Student: The target is a phage shock protein A (PspA) family protein from Saliterribacillus persicus, possibly just one domain of it: MVQRIRSILKSEQKSNDGSLEKEIKNTVGRLQSEMNAKKAQKERLTRAIFEHKDNIIQYDRYSQKAQEDNDLKLANTHITAKEKAKEDLKKLKHKNVKLAEQLEEMDQTYETLSGRLEDYQIRIKEVDNQKQKLEMDKKLSELEAYEEQLQYEVGEAKALLEITQYSNDFEVEKEVNDMK

The starting nanobody, numbered sequentially along its chain, is: QVQLVESGGGLVQAGGSLRLSCAASGRTDDIYAMGWFRQAQGKEREFVATIIWSSGRTYYTNSVKGRFTISRDDATNTVYLQMNSLKPEDTAIYYCAALDIINGFKVRPRGRYGYWGQGTQVTVSS

Predicted starting complex, target first:
Amino acid sequence: MVQRIRSILKSEQKSNDGSLEKEIKNTVGRLQSEMNAKKAQKERLTRAIFEHKDNIIQYDRYSQKAQEDNDLKLANTHITAKEKAKEDLKKLKHKNVKLAEQLEEMDQTYETLSGRLEDYQIRIKEVDNQKQKLEMDKKLSELEAYEEQLQYEVGEAKALLEITQYSNDFEVEKEVNDMK
Amino acid sequence: QVQLVESGGGLVQAGGSLRLSCAASGRTDDIYAMGWFRQAQGKEREFVATIIWSSGRTYYTNSVKGRFTISRDDATNTVYLQMNSLKPEDTAIYYCAALDIINGFKVRPRGRYGYWGQGTQVTVSS
């Protein structure tokens, strides 16, 4: 991770005019927005999971009653519906697990990057407050090293956003809608 | 209902090893993650390690990385915590916990772990 940070930062020469701070703020905001969207999708999956669990219970009751009434055709219809609901439930649980794993990774990245942004803002203020040339040169060198680390971390967050935003939104909505 | 039963705690010399076990029983189909927390006397309970049941993906608190390993056995619904290079600072009651997929996604440092074991004492002497 640290080695990749250094590589990315060396390949992207950027000015110190505040563009990195703006880029980090934008990425943090995008992470938060995408996390909120993913949480809403997880809530929809959770409701669908509860609905399927309830349906499975009802189909089991209906099949038992049909068997008691010697209506074996109706009993088999409910057994078939029960088995389909169980298959769909497995798919919903799998998608819910995948979404939970993505949210955990995004949450950790968000916390890390938010903390780095706060630290970066403090370091910028320290440079702005120094008037002596020697102290300013020392603080500027430390800031430049920190900026290299941040550019890598932002790049990883952007990659995470592209992966999770593109692949999961369509798959989750399609799976839930196809089951209705 | 999920029931969690820990075992494997005890007294060990610094530098030694212990293996904790936690067997889950009951309605285990919806468990998303299982993990370990610990509470030293006079301190708050803290996250130690967790494993995502379906994928095997693991998470550790920084102070135990490289020393502790969490693993699972699907056949017995059991998770293990292999604790190596133990330090006196590791002395605590270790709790097994399980997180239901429905209750959230966070497994660290604070998740909505809804099921807890009774705890097992680990004491590391100098």

Tutor: Every structure and binding outcome here comes from a computed prediction, and none is measured.

Student: What happens with R57→K in CDR2, plus K106→N and R112→K in CDR3?

Tutor: This step is expected to enhance affinity, and it becomes the parent. K57 keeps the salt bridge to target E105. Position 106 trades its packing and salt bridge with target D107 for a backbone hydrogen bond to target E104, while 112 makes no lasting contact either way. Binder S54 and the I102 backbone gain hydrogen bonds to target E101 and K42, though binder I101 slips off target N96 and binder R108 loses its hydrogen bond to target Q108. The new bonds may outweigh the losses, but no single substitution can take the credit.

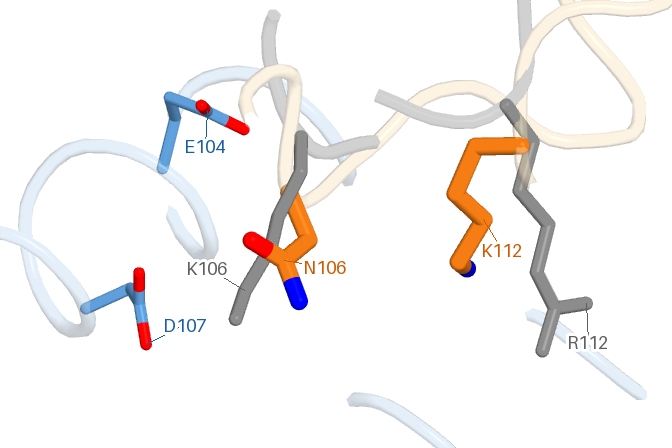
K106→N and R112→K are shown with target E104 and D107, with old side chains gray, new ones orange and target residues blue. Dashes in these pictures mark polar contacts in a single prediction; some don't hold up in repeat predictions, and the text doesn't count them.

Student: What about S54→G in CDR2 with F105→L in CDR3?

Tutor: Affinity is expected to fall sharply, with no reliable binding pose predicted, so the parent stays. Binder F105 rests against target K39, A100, L103, E104 and D107. Leucine is hydrophobic too, but may not cover that patch as a broad, flat ring does. Glycine also removes the hydroxyl of S54, so this step cannot separate the effects.

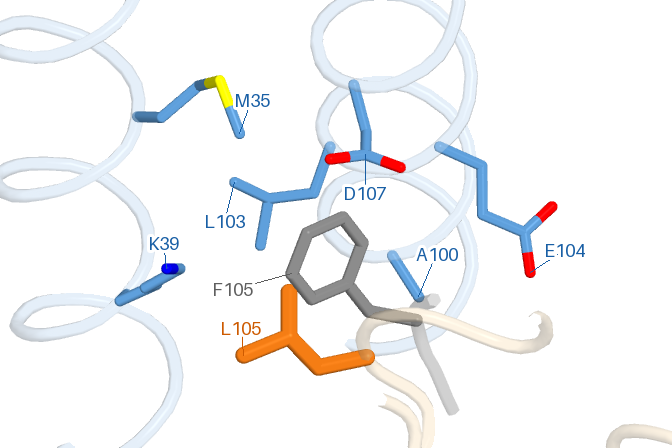
F105→L is shown with target M35, K39, A100, L103, E104 and D107.

Student: And D30→F in CDR1, with I101→E and N106→H in CDR3?

Tutor: A large reduction in affinity is expected, and the model cannot place this variant with confidence. In the parent, D30 forms salt bridges with target K53 and K93, which phenylalanine cannot make. I101 packs against target K93 and V97, where a charged glutamate may be costly to bury. The N106 contact uses the backbone, so histidine's effect is unclear.

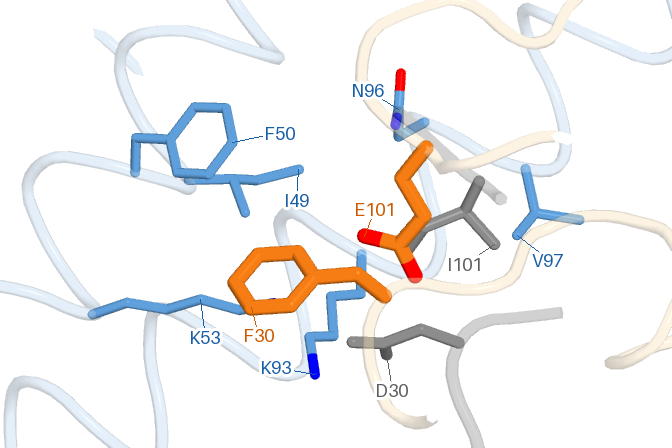
I101→E and D30→F appear with target I49, F50, K53, K93, N96 and V97.

Student: How does S54→D fare alongside I101→L and I102→L?

Tutor: It is expected to reduce affinity, so the parent is kept. D54 loses serine's hydrogen bond to target E101 and only grazes target V97; the neighboring negative charges may repel. L101 keeps the old contacts and adds target N96. L102 still packs against target T46, I49 and F50, but loses the backbone hydrogen bond to K42, and binder N106 loses its bond to target E104. Hydrophobic packing survives, so the lost polar contacts may be the cost.

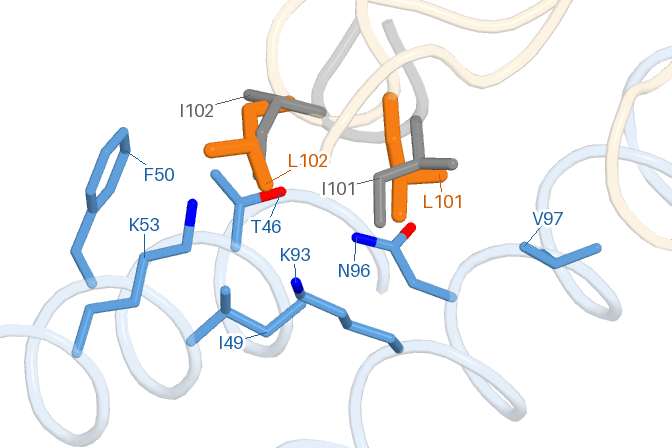
I102→L and I101→L are drawn with target T46, I49, F50, K53, K93, N96 and V97.

Student: Suppose Y32→R in CDR1 joins I101→L and F105→I.

Tutor: That is expected to reduce affinity greatly, leaving no credible pose. Binder Y32 lies against target V97 and A100, small nonpolar residues that probably suit a ring better than a charged arginine. Isoleucine at 105 branches close to the backbone and lacks phenylalanine's reach. L101 kept its contacts in the previous step, making it the weaker suspect.

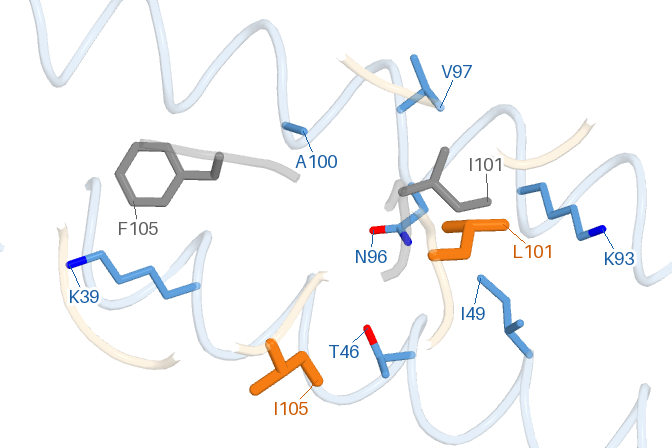
F105→I and I101→L, laid onto the parent's pose, are shown with target K39, T46, I49, K93, N96, V97 and A100.

Student: What if F105→I is paired with V107→K, also in CDR3?

Tutor: Predicted affinity drops steeply, and the placement is uncertain. Binder V107 packs against target E104 and hydrogen bonds to it through the backbone. Lysine could in principle pair with that glutamate, but any such benefit evidently fails to offset replacing both the compact valine and the ring at 105.

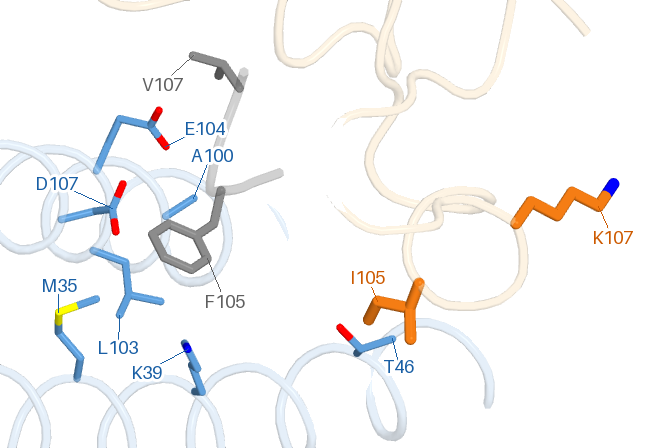
F105→I and V107→K, overlaid on the parent's pose, appear with target M35, K39, T46, A100, L103, E104 and D107.

Student: What comes of S55→F and Y59→R in CDR2, with F105→M?

Tutor: The expected result is much lower affinity, without a trustworthy pose. Binder S55 only brushes target E101, and phenylalanine may crowd that spot. Y59 packs against target E104; arginine offers a complementary charge but gives up the ring. Methionine at 105 is long and nonpolar, yet its flexible chain may be a poor stand-in for a rigid aromatic face.

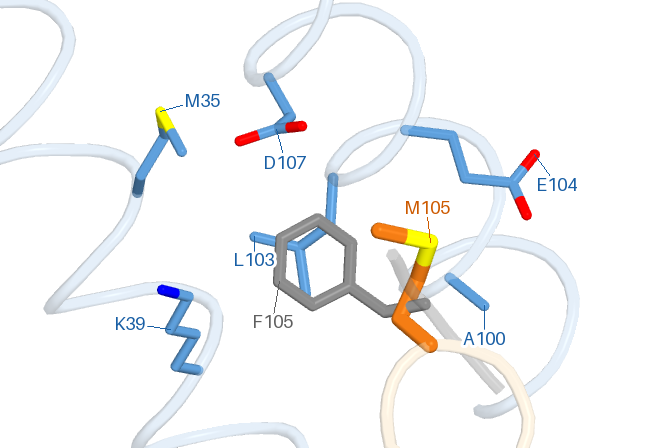
F105→M is drawn with target M35, K39, A100, L103, E104 and D107.

Student: And Y59→P, I101→Q and F105→L together?

Tutor: They are expected to reduce affinity severely, and no convincing complex emerges. Proline removes the ring that meets target E104 and may distort the binder's strand. Glutamine puts a polar group where isoleucine meets target V97 and K93, and leucine again shrinks position 105. Any of these could contribute.

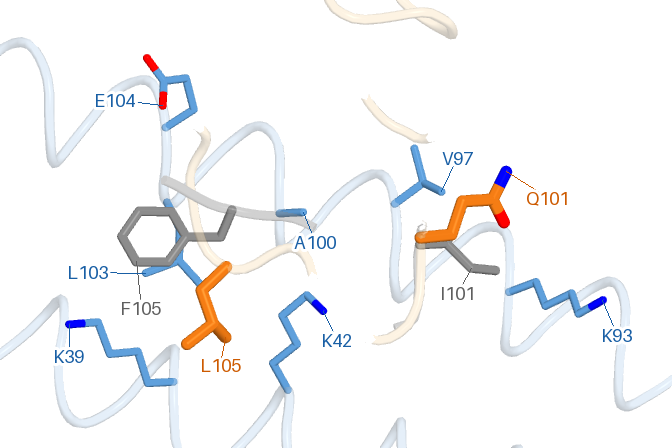
F105→L and I101→Q are shown with target K39, K42, K93, V97, A100, L103 and E104.

Student: How about just D30→F and F105→I?

Tutor: Here too the prediction is a large loss of affinity, with no dependable pose. The pair gives up the charge that meets target K53 and K93 as well as the ring beside target A100 and L103. A new phenylalanine in CDR1 seems no replacement for the one removed from CDR3.

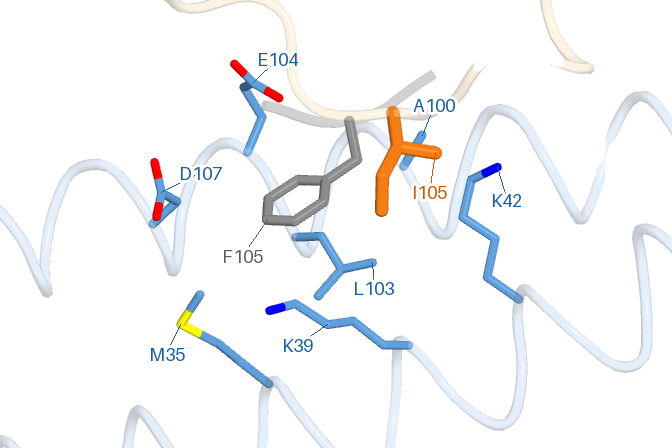
F105→I, placed on the parent's pose, appears with target M35, K39, K42, A100, L103, E104 and D107.

Student: What do S54→G, F105→R and N106→L do?

Tutor: They are expected to reduce affinity heavily, and the binder's position is unresolved. Although target E104 and D107 are acidic, the patch under binder F105 also includes nonpolar A100 and L103 and positive K39, which may disfavor arginine. The substitutions at 54 and 106 remove polar side chains too, and their share is unknown.

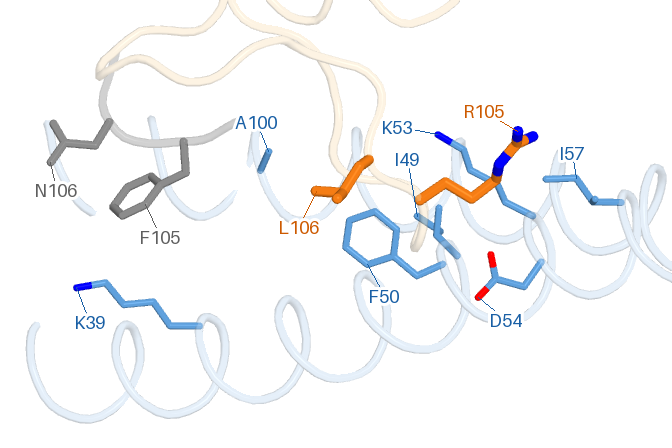
F105→R and N106→L, superposed on the parent's pose, are shown with target K39, I49, F50, K53, D54, I57 and A100.

Student: Take R27→N in CDR1, S55→P in CDR2 and N103→S in CDR3.

Tutor: Expected affinity is far lower, with no reliable pose, so the parent still stands. The contacts explain little: binder R27 has no persistent partner, and S55 and N103 only skim target E101 and K42. Loop shape may matter, since proline restricts the backbone and removes its hydrogen bond donor.

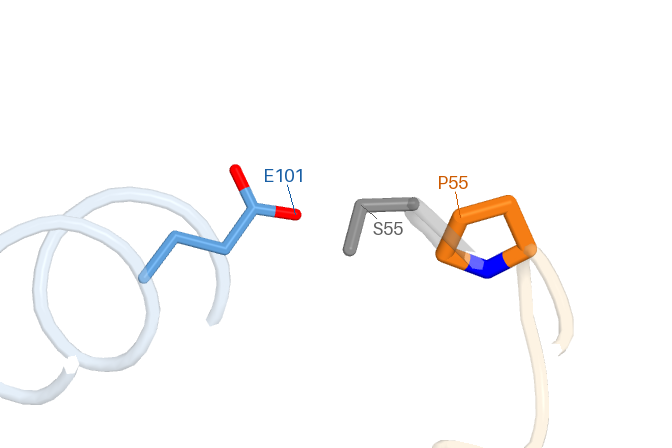
S55→P is drawn with target E101.

Student: What about I52→L and S54→G in CDR2, with L99→I in CDR3?

Tutor: This combination is expected to enhance affinity and is carried forward as the parent. Position 52 stays in light contact with target E101, G54 gives up serine's hydrogen bond to it, and 99 has no stable target contact before or after. The gain appears at binder Y32, which leaves target V97 and forms hydrogen bonds to E104 and the backbone of A100. The substitutions may let the tyrosine settle differently. Since S54→G is tolerated here, F105→L looks the likelier cause of the loss when those two were paired.

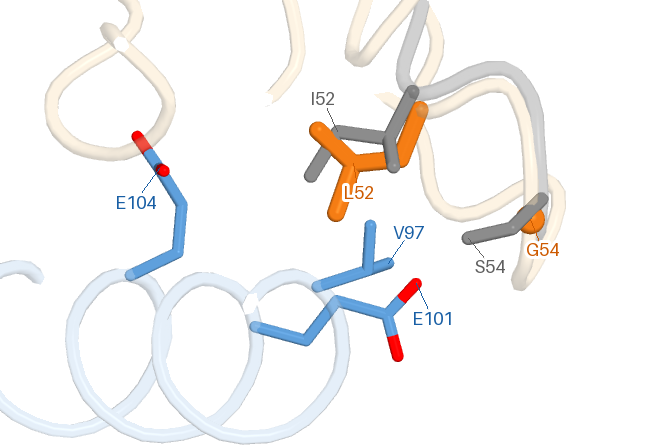
S54→G and I52→L are shown with target V97, E101 and E104.

Student: How do Y32→G, Y59→N and, in CDR3, G104→L turn out?

Tutor: A steep decline in affinity is expected, and the model finds no secure placement. Glycine at 32 removes the ring against target A100 and the new hydrogen bonds, while asparagine shortens the side chain that reaches target E104 from 59. Binder G104 bonds to target K42 through its backbone, in a conformation that leucine may not accommodate.

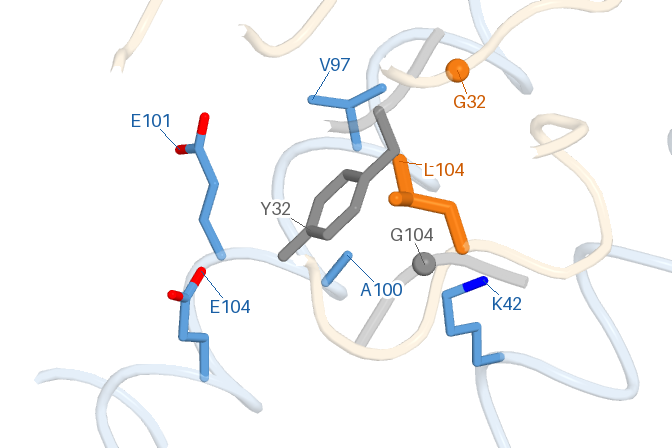
G104→L and Y32→G appear with target K42, V97, A100, E101 and E104.

Student: And Y32→Q with S55→N and Y59→R?

Tutor: These are expected to reduce affinity markedly, again without a credible pose, so the parent is unchanged. Glutamine can form hydrogen bonds, but lacks tyrosine's flat face for target A100. Binder S55 now has a backbone hydrogen bond to target E101, which asparagine might disturb, and the ring at 59 is lost as well.

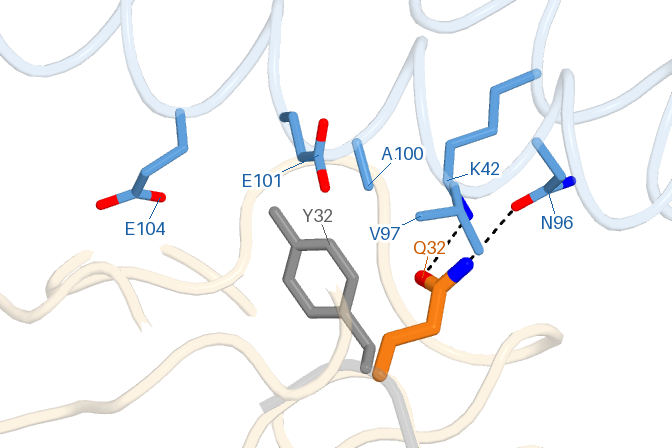
Y32→Q is shown with target K42, N96, V97, A100, E101 and E104.

Student: What happens with R110→P and G114→N in CDR3?

Tutor: Enhanced affinity is expected, and this becomes the parent. Neither position holds a contact with the target, before or after. Elsewhere, binder Y32 gains packing against target E104, L52 packs against E101, and K57 regains a salt bridge to E105. Replacing a glycine and adding a proline may stiffen CDR3 in a useful shape, though that is only an inference.

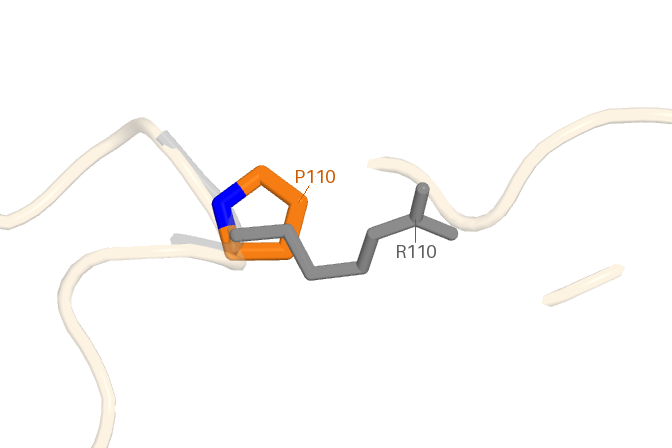
R110→P is shown, with no target residue near enough to be drawn.

Student: What about F105→T with V107→Y?

Tutor: The pair is expected to reduce affinity drastically and yields no trustworthy pose, so it is dropped. Threonine is small and polar, probably leaving the patch around target A100 and L103 uncovered. Tyrosine may be too bulky where valine sits against target E104.

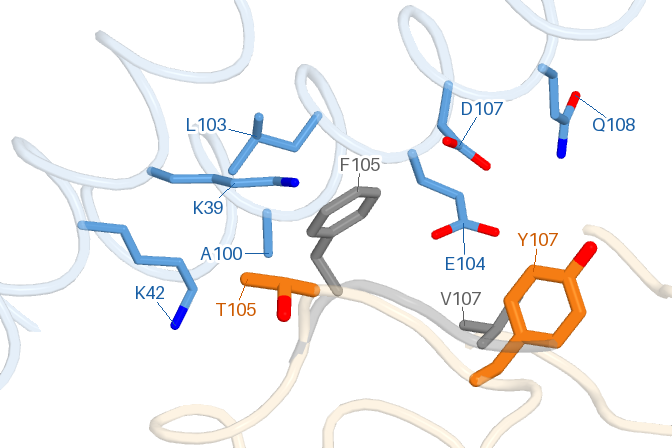
F105→T and V107→Y are drawn with target K39, K42, A100, L103, E104, D107 and Q108.

Student: Which design comes out best overall?

Tutor: The current parent, carrying I52→L, S54→G, R57→K, L99→I, K106→N, R110→P, R112→K and G114→N. It is expected to enhance affinity greatly over the start, and its interface is predicted with confidence: QVQLVESGGGLVQAGGSLRLSCAASGRTDDIYAMGWFRQAQGKEREFVATILWGSGKTYYTNSVKGRFTISRDDATNTVYLQMNSLKPEDTAIYYCAAIDIINGFNVRPPGKYNYWGQGTQVTVSS

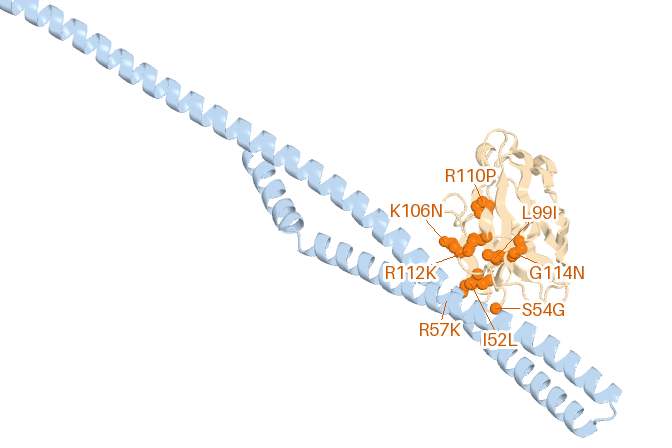
The whole final complex shows the target in pale blue and the binder in pale orange, with side chains that differ from the start as orange spheres.

Student: So what does this target want from a binder?

Tutor: The predictions favor nonpolar side chains laid along its helices, with polar contacts around them. In CDR3, that means phenylalanine at 105 against target K39, A100, L103, E104 and D107. Every variant replacing it fares far worse, though always alongside other substitutions. Branched hydrophobic residues suit 101, against target K93 and V97, and 102, against T46, I49 and F50. The backbones of binder I101, I102 and G104 bond to target K42, while N106 bonds to target D107 and compact V107 meets E104.

In the other loops, they favor tyrosine at 32, packing and hydrogen bonding with target A100 and E104, and tyrosine at 59 against E104 and Q108. Binder L52 and S55 meet target E101. An acid at 30 complements target K93, and a base at 57 complements E105.

They argue against removing those aromatic rings, making 101 polar, placing an acid near target E101, or adding bulk at binder 55, 104 or 107, although these were only tried in combination. What they favor is keeping that core and adjusting the loop residues around it.